A tyrosine flanked by two glycines marks the site that this antibody Fv is modelled to occupy on its target, a primosomal protein N' 3' DNA-binding domain-containing protein from Gammaproteobacteria. All structures and effects described here are computed rather than measured.

Target sequence: MSLMSSVNRLSSEKFKCHECEVDLSNDEVQHTWKCPTCKSLVHIYAEDIESKTKIVLLRKPASEIEDGDLVHLPGGLTKKSYRVLGVNKKGDKLGLGLEGYGQYLVSPEEPINCRTGAW

Starting Fv: VH: QVQLQESGPGLVKPSETLSLTCTVSGGSIDDNQWSWIRQPPGKGLEWIGYIFYNGKAYYNPSLKSRVTISVDTAKNQFSLNLNSVTAADTAVYYCARRGDVEVTEKQAFFLMDVWGQGTPVTVSS VL: DIVMTQSPLSLPVTPGEPASMSCRSSQSLLTINGYNFLDWYLQKPGQSPQLLIYLASNRFSGVSDRFSGSGSGTNFTLKISRVEAEDVGVYYCMQHFQSSHTFGPGTKVDIK

Structure prediction before any mutation:
Amino acid sequence: MSLMSSVNRLSSEKFKCHECEVDLSNDEVQHTWKCPTCKSLVHIYAEDIESKTKIVLLRKPASEIEDGDLVHLPGGLTKKSYRVLGVNKKGDKLGLGLEGYGQYLVSPEEPINCRTGAW
Amino acid sequence: QVQLQESGPGLVKPSETLSLTCTVSGGSIDDNQWSWIRQPPGKGLEWIGYIFYNGKAYYNPSLKSRVTISVDTAKNQFSLNLNSVTAADTAVYYCARRGDVEVTEKQAFFLMDVWGQGTPVTVSS
Amino acid sequence: DIVMTQSPLSLPVTPGEPASMSCRSSQSLLTINGYNFLDWYLQKPGQSPQLLIYLASNRFSGVSDRFSGSGSGTNFTLKISRVEAEDVGVYYCMQHFQSSHTFGPGTKVDIK
């Protein structure tokens, strides 16, 4: 059972592997958020109709977060993202140092929504 | 108990590079972030920068073009290099741990909770 | 850059009496979640700085309850309820709202 399938999501999501140039279904990606063929991170075209939010996400475990990534906290997909300043070890957890927030404490395997664009 | 000790030459010639090392004992360098601060004689504190254990650093914009902070995890040390020094760089240099405090299960805040003793550096011919 | 100012720059005090000093920032240090990214440090004569107050109002471990911090946004206050001789030194506020940090100029506390 993958924790990746329990991530915070907007009501409408479409998935594309830009390396393979294919559209993917939720069932094909929901356990890893990576293309089953090439293993590249899938671009997620997410939409919230009520707020008219349209964002492009990469979705990856906290262990793959790097400085400079723009992350959304749970429940915050329609709000501004936070820039990652760096990542600390915190025992069995990670501390994502977020500009203007402090540290977000999270398990390494927890899926994180990273904003990479709008559409 | 985490302890920090600055080391390096106390005298540096103008135009040369100031190099200091901070040794961390009683804790691991990969648990926190690490800061350099300086204080010119008779003046206030000036933040220089800090570094995450993975090498990502953030610097005072006024010093950014001349400063490099680095980490050596194998030696449990972090270092300061300041290029092209002048008399204005004469100061006591402090290293400090940027530790944190957890306020919830999901949120913590950084703070400089452990400081070294400071090492005086004079820039003179 | 966020500019930090402190007043007064020099604060003569009498042991046993209260003391108060202020710190102001050119921009709000308050996050959406209600935290102020403002810390207070004390540097006693001949010593390294030490943390007193974090996030505007929280005493650091081991700090006497004679020290209290208050304020929000751009205006912050540090109070000492009863000054002791060991409180002599320079008190600095520091913002860490941005990735770059800024100390205030300091308030020098001396016994009269």

Numbering is sequential along each chain. Binder residues are marked HC (heavy chain) or LC (light chain), and unmarked residues are the target's. Each design is made from, and compared with, the best so far, called the baseline.

Design 1 has leucine in place of HC Phe52, aspartate in place of HC Thr104 and tyrosine in place of LC Phe37. HC Phe52 (CDR-H2) covers Leu85, Gly86 and Asn88, HC Thr104 (CDR-H3) grazes Leu105, and LC Phe37 (CDR-L1) lies over Gly100, Tyr101 and Gly102. Judged against the baseline, the predicted hold is far looser. No reliable pose emerges, so contacts cannot explain the loss.

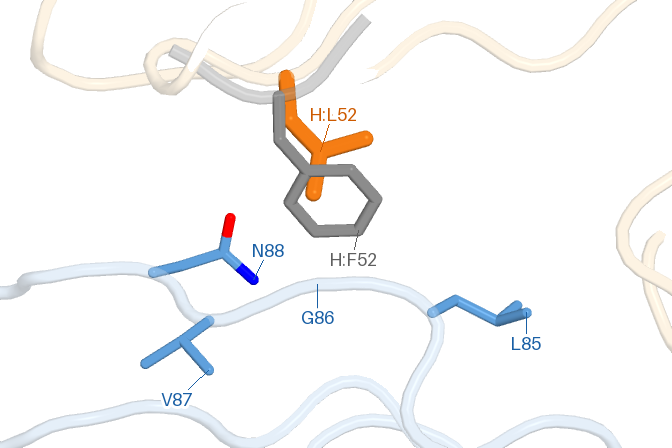
Leucine (orange) in place of HC Phe52 (gray), beside target residues Leu85 to Asn88 (blue). Throughout, dashed lines are the polar contacts of just the one model drawn; the text follows the consensus of the predictions, so the two can differ.

Design 2 has histidine in place of HC Asn32, tyrosine in place of HC Gln107 and phenylalanine in place of HC Ala108. The asparagine (CDR-H1) brushes Asn88; in CDR-H3, the glutamine hydrogen-bonds to the Tyr101 backbone, while the alanine pairs backbones with Gln103 and contacts Leu105. The computed binding verdict is much worsened. The histidine still brushes Asn88, the tyrosine reaches Tyr104 but forfeits the hydrogen bond, and the phenylalanine reaches Lys90. HC Glu102 leaves Leu105, suggesting that the added bulk disturbs the loop.

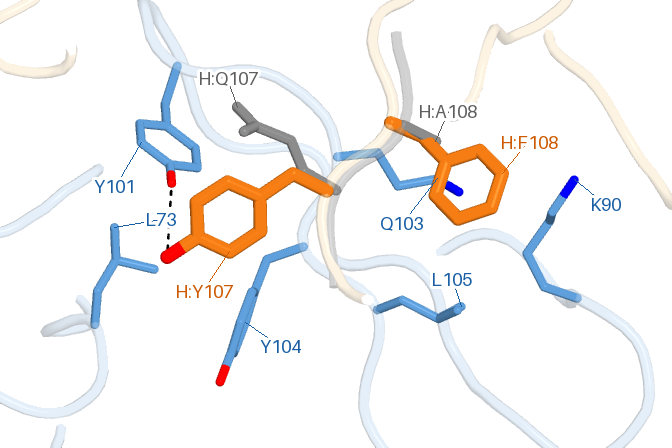
Tyrosine in place of HC Gln107 and phenylalanine in place of HC Ala108, with Lys90, Tyr101 and Tyr104.

Design 3 has lysine in place of HC Tyr53, which rests against Lys89, and alanine in place of HC Phe109, which covers Gly102. If these are introduced, binding is expected to weaken. Both contacts fade, and HC Lys56 loses its salt bridge to Asp67. Lysine probably makes a poor neighbour for the positive Lys89, and alanine seems too short to reach Gly102.

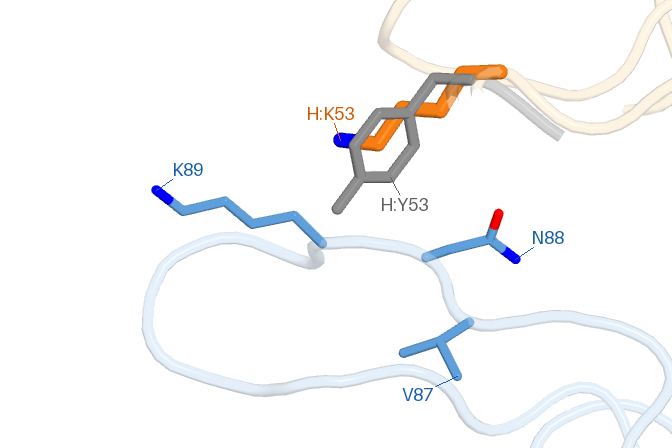
Lysine in place of HC Tyr53, with Val87, Asn88 and Lys89.

Design 4 has lysine in place of HC Glu102, leucine in place of HC Phe109 and arginine in place of LC Ser99 (CDR-L3). The originals contact Leu105, Gly102 and Leu85, respectively. It would seem that these mutations leave predicted affinity far lower. The Fv sits differently, with the arginine salt-bridged to Glu66 and Asp69 and the other two barely engaged. The new charge pairs apparently cannot replace the original fit.

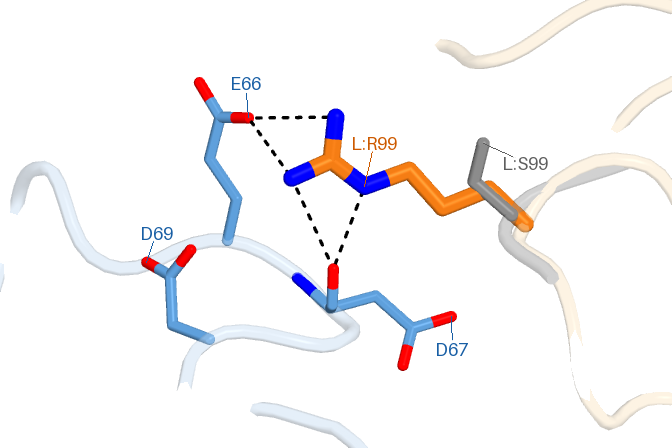
Arginine in place of LC Ser99, with Glu66, Asp67 and Asp69, the old binder overlaid on the new pose.

Design 5 has threonine in place of HC Asn54, which lacks a stable contact, and arginine in place of LC Phe37, which spans Gly100 to Gly102. With these, the modelled hold loosens greatly. The threonine only skims Val87, the arginine hardly meets the stretch it inherits, and HC Phe110 leaves Gly97. A flexible, charged side chain probably suits this glycine-rich surface poorly.

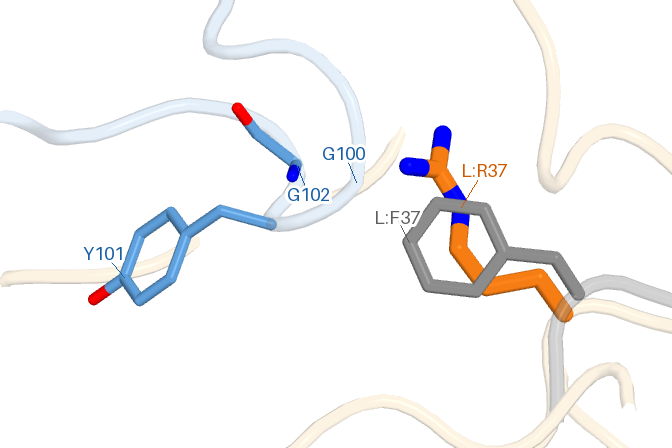
Arginine in place of LC Phe37, with Gly100, Tyr101 and Gly102.

Design 6 has asparagine in place of HC Tyr50, which grazes Leu85, and arginine in place of HC Phe52, the ring over Leu85, Gly86 and Asn88. Against the baseline, the predicted hold is much looser. Without a dependable pose the cause is uncertain, though burying a charge against Leu85 would plausibly be costly.

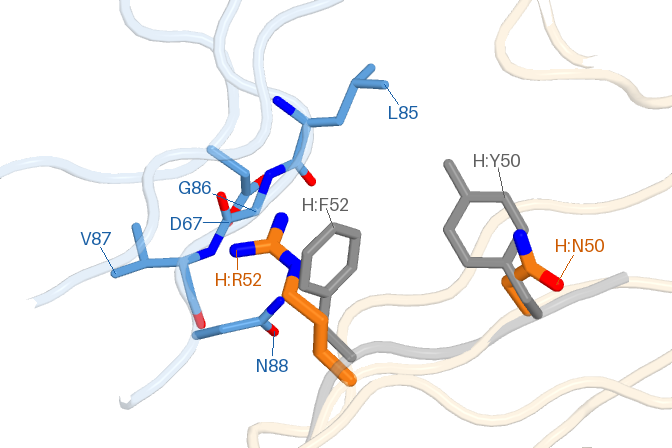
Asparagine in place of HC Tyr50 and arginine in place of HC Phe52, overlaid on the baseline pose near Leu85 to Asn88.

Design 7 has threonine in place of HC Ala57, glycine in place of HC Gln107 and tyrosine in place of HC Phe110. The alanine has no regular partner, the glutamine bonds to Tyr101, and the phenylalanine lies on Gly97 and Gln103. The predicted verdict on binding is sharply worsened. The pose is unresolved; glycine may slacken the loop, or the added hydroxyl may lack room.

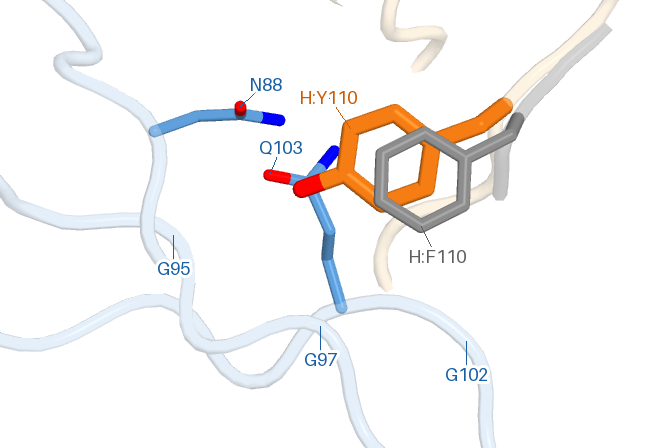
Tyrosine in place of HC Phe110, overlaid on the baseline pose near Gly97 and Gln103.

Design 8 has serine in place of HC Ala108, which meets Gln103 and Leu105, and threonine in place of LC Gln98, which brushes Glu99. If these are introduced, binding is predicted to improve. The serine gives up Leu105 but keeps the backbone pairing and adds a hydrogen bond to Gln103, while the threonine remains marginal. The small hydroxyl is the likelier cause, although neither mutation is tested alone. Both enter the baseline.

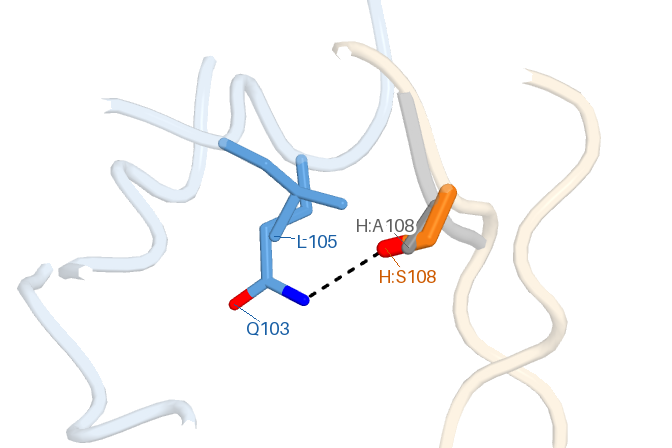
Serine in place of HC Ala108, with Gln103 and Leu105.

Design 9 has lysine in place of HC Gln33, asparagine in place of HC Tyr53 and arginine in place of HC Phe109. The glutamine grazes Asn88, the tyrosine leans on Lys89, and the phenylalanine now skims Tyr101 and Gly102. Computed affinity would seem to be left far lower. No trustworthy pose results, but added positive charge near Lys89 and Lys90 may be unfavourable.

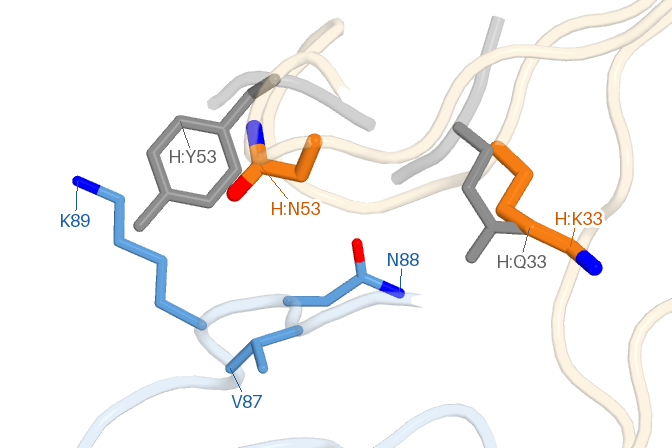
Lysine in place of HC Gln33 and asparagine in place of HC Tyr53, with Val87 to Lys89.

Design 10 has asparagine in place of HC Gln33, beside Asn88, and glutamate in place of HC Asp100, which salt-bridges Lys90 and hydrogen-bonds to Gln103. With this pair, the predicted hold loosens. The asparagine bonds to Asn88 and the glutamate keeps both partners, but HC Asp30 loses its bridge to Lys89, HC Glu105 its bond to Lys93, and HC Phe110 its contact with Gly97. The longer acid may displace its surroundings.

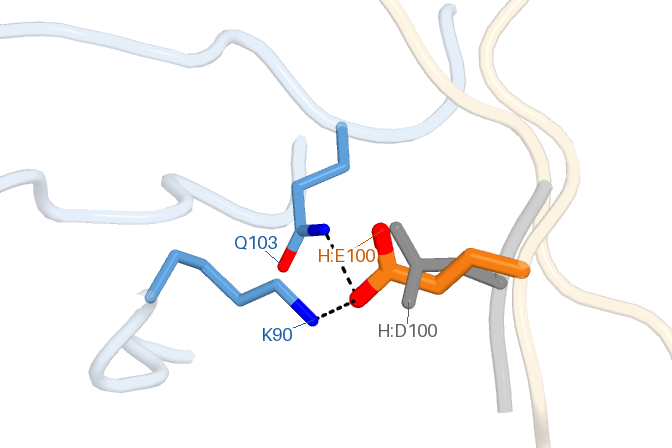
Glutamate in place of HC Asp100, with Lys90 and Gln103.

Design 11 has asparagine in place of HC Gln33, glutamate in place of LC Leu30 and leucine in place of LC Phe37. The first original grazes Asn88, the second has no lasting contact, and the third covers Gly100 and Tyr101. Judged against the baseline, the modelled hold is firmer. HC Asn33 and the HC Tyr53 backbone hydrogen-bond to Asn88, HC Asn54 bonds to Asp67, and HC Phe52 reaches Gly97. This network may outweigh the lighter touch of LC Leu37 and the lost bridge from HC Asp30 to Lys89. LC Glu30 stays unengaged, and no mutation can be credited alone. All three are carried forward.

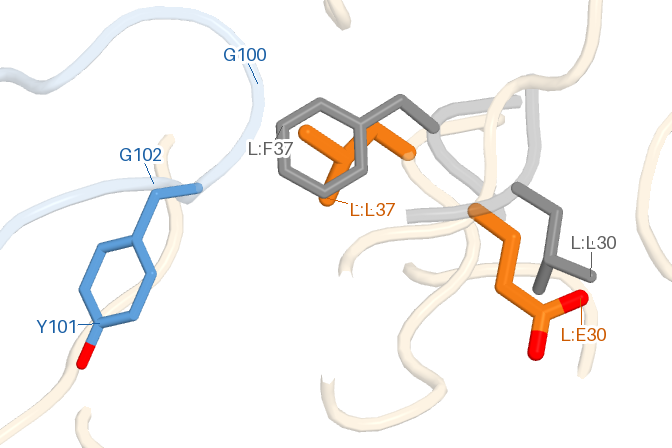
Leucine in place of LC Phe37 and glutamate in place of LC Leu30, with Gly100 to Gly102.

Design 12 has threonine in place of HC Asn54, glutamate in place of HC Asp100 and histidine in place of HC Gln107. The asparagine now bonds to Asp67 and the Val87 backbone, the aspartate to Lys90 and Gln103, and the glutamine to Tyr101. The computed verdict is worsened binding. Glutamate keeps its partners and histidine adds a bond to Tyr101, but threonine merely brushes Val87. The broken CDR-H2 network probably costs more than Tyr101 repays.

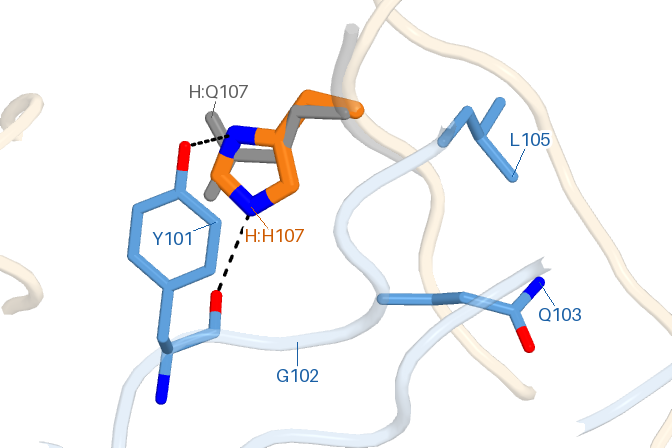
Histidine in place of HC Gln107, with Tyr101 to Gln103.

Design 13 has leucine in place of HC Phe52, which spans Leu85, Gly86, Asn88 and Gly97, and asparagine in place of LC Thr31, which abuts Tyr101. If both are introduced, binding is expected to weaken. LC Asn31 gains a bond to the Tyr101 backbone, but the leucine retains only Gly86, and neighbouring bonds to Asn88 and Asp67 disappear. A broad ring seems better suited to the shallow surface that glycines leave.

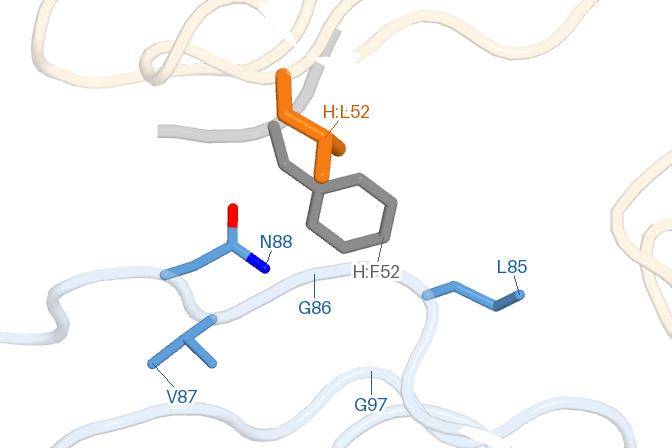
Leucine in place of HC Phe52, with Leu85 to Asn88 and Gly97.

Design 14 has isoleucine in place of HC Gln107, bonded to Tyr101, and serine in place of LC Phe97, which covers Gly100 and pairs backbones with it. These would seem to leave predicted affinity lower. Isoleucine touches Tyr101 without the hydrogen bond, and serine keeps only the backbone pairing. Either loss could contribute, and CDR-H2 also sheds its bonds to Asn88 and Asp67.

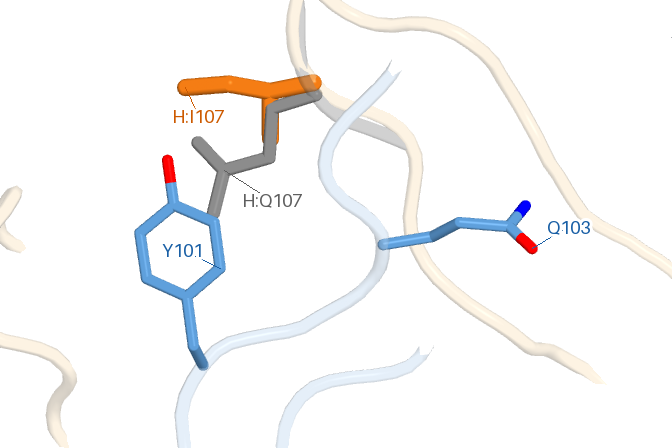
Isoleucine in place of HC Gln107, with Tyr101 and Gln103.

Design 15 has glutamate in place of HC Asn33, tyrosine in place of HC Lys106 and lysine in place of LC Thr98. HC Asn33 bonds to Asn88, HC Lys106 lies along Tyr104 and salt-bridges Glu110, and LC Thr98 grazes Glu99. With these, the computed hold loosens. The Asn88 bond goes, the tyrosine retains only a backbone pairing with Leu105, and LC Lys98 stays peripheral. The lost polar pairings are the likely cause.

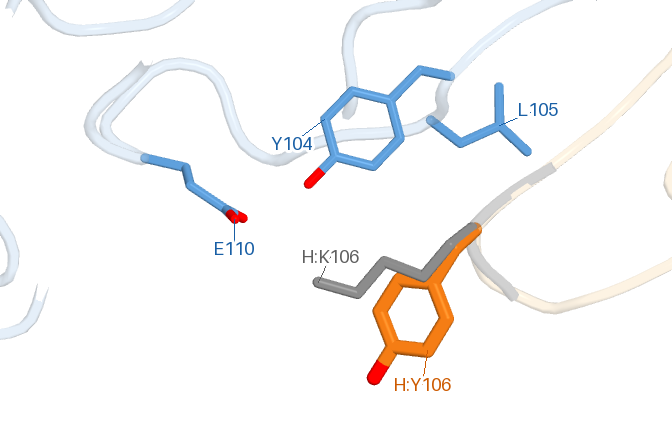
Tyrosine in place of HC Lys106, with Tyr104, Leu105 and Glu110.

Design 16 has leucine in place of both HC Asn33 and HC Tyr58, and methionine in place of HC Lys106. The originals bond to Asn88, the Leu85 backbone and Glu110, respectively. Against the baseline, the predicted hold is looser. HC Leu58 still meets Leu85, and the methionine contacts Pro74 and Tyr104, but those polar links vanish. Hydrophobic contact apparently does not compensate.

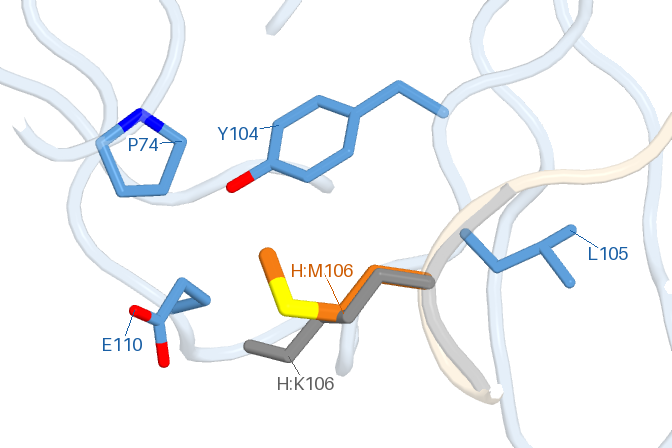
Methionine in place of HC Lys106, with Pro74, Tyr104 and Glu110.

Design 11 is the best overall and is predicted to bind far better than the start, through a confidently modelled interface. It carries HC Asn33, HC Ser108, LC Glu30, LC Leu37 and LC Thr98.

Final Fv: VH: QVQLQESGPGLVKPSETLSLTCTVSGGSIDDNNWSWIRQPPGKGLEWIGYIFYNGKAYYNPSLKSRVTISVDTAKNQFSLNLNSVTAADTAVYYCARRGDVEVTEKQSFFLMDVWGQGTPVTVSS VL: DIVMTQSPLSLPVTPGEPASMSCRSSQSLETINGYNLLDWYLQKPGQSPQLLIYLASNRFSGVSDRFSGSGSGTNFTLKISRVEAEDVGVYYCMQHFTSSHTFGPGTKVDIK

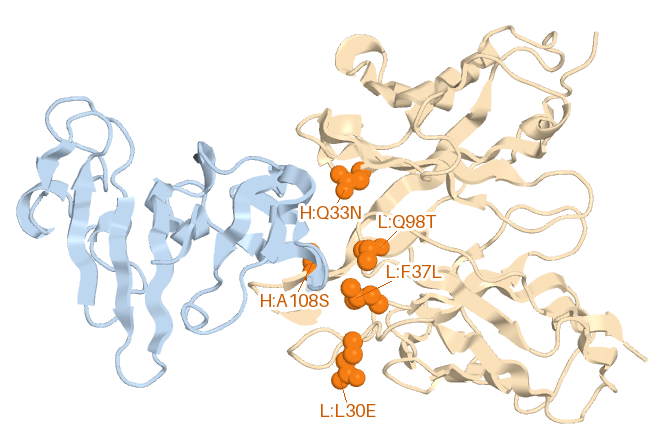
The final complex, with the target pale blue, the binder pale orange and the mutated side chains as orange spheres.

Although mutations always come in groups, the predictions favour a binder that follows two target strands. Along Leu85 to Lys89, they favour aromatic rings at HC 52 and HC 53, tyrosine at HC 58, and hydrogen-bonding asparagines at HC 33 and HC 54. Along Tyr101 to Leu105, they favour backbone pairing by CDR-H3, with lysine at HC 106 for Glu110, glutamine at HC 107, a small hydroxyl at HC 108 and the short aspartate at HC 100 for Lys90. Phenylalanines at HC 109, HC 110 and LC 97 suit the exposed glycines, whereas leucine suffices at LC 37. The predictions disfavour positive charges in place of interface rings, added bulk at HC 107 and HC 108, and hydrophobic replacements for side chains that make polar bonds.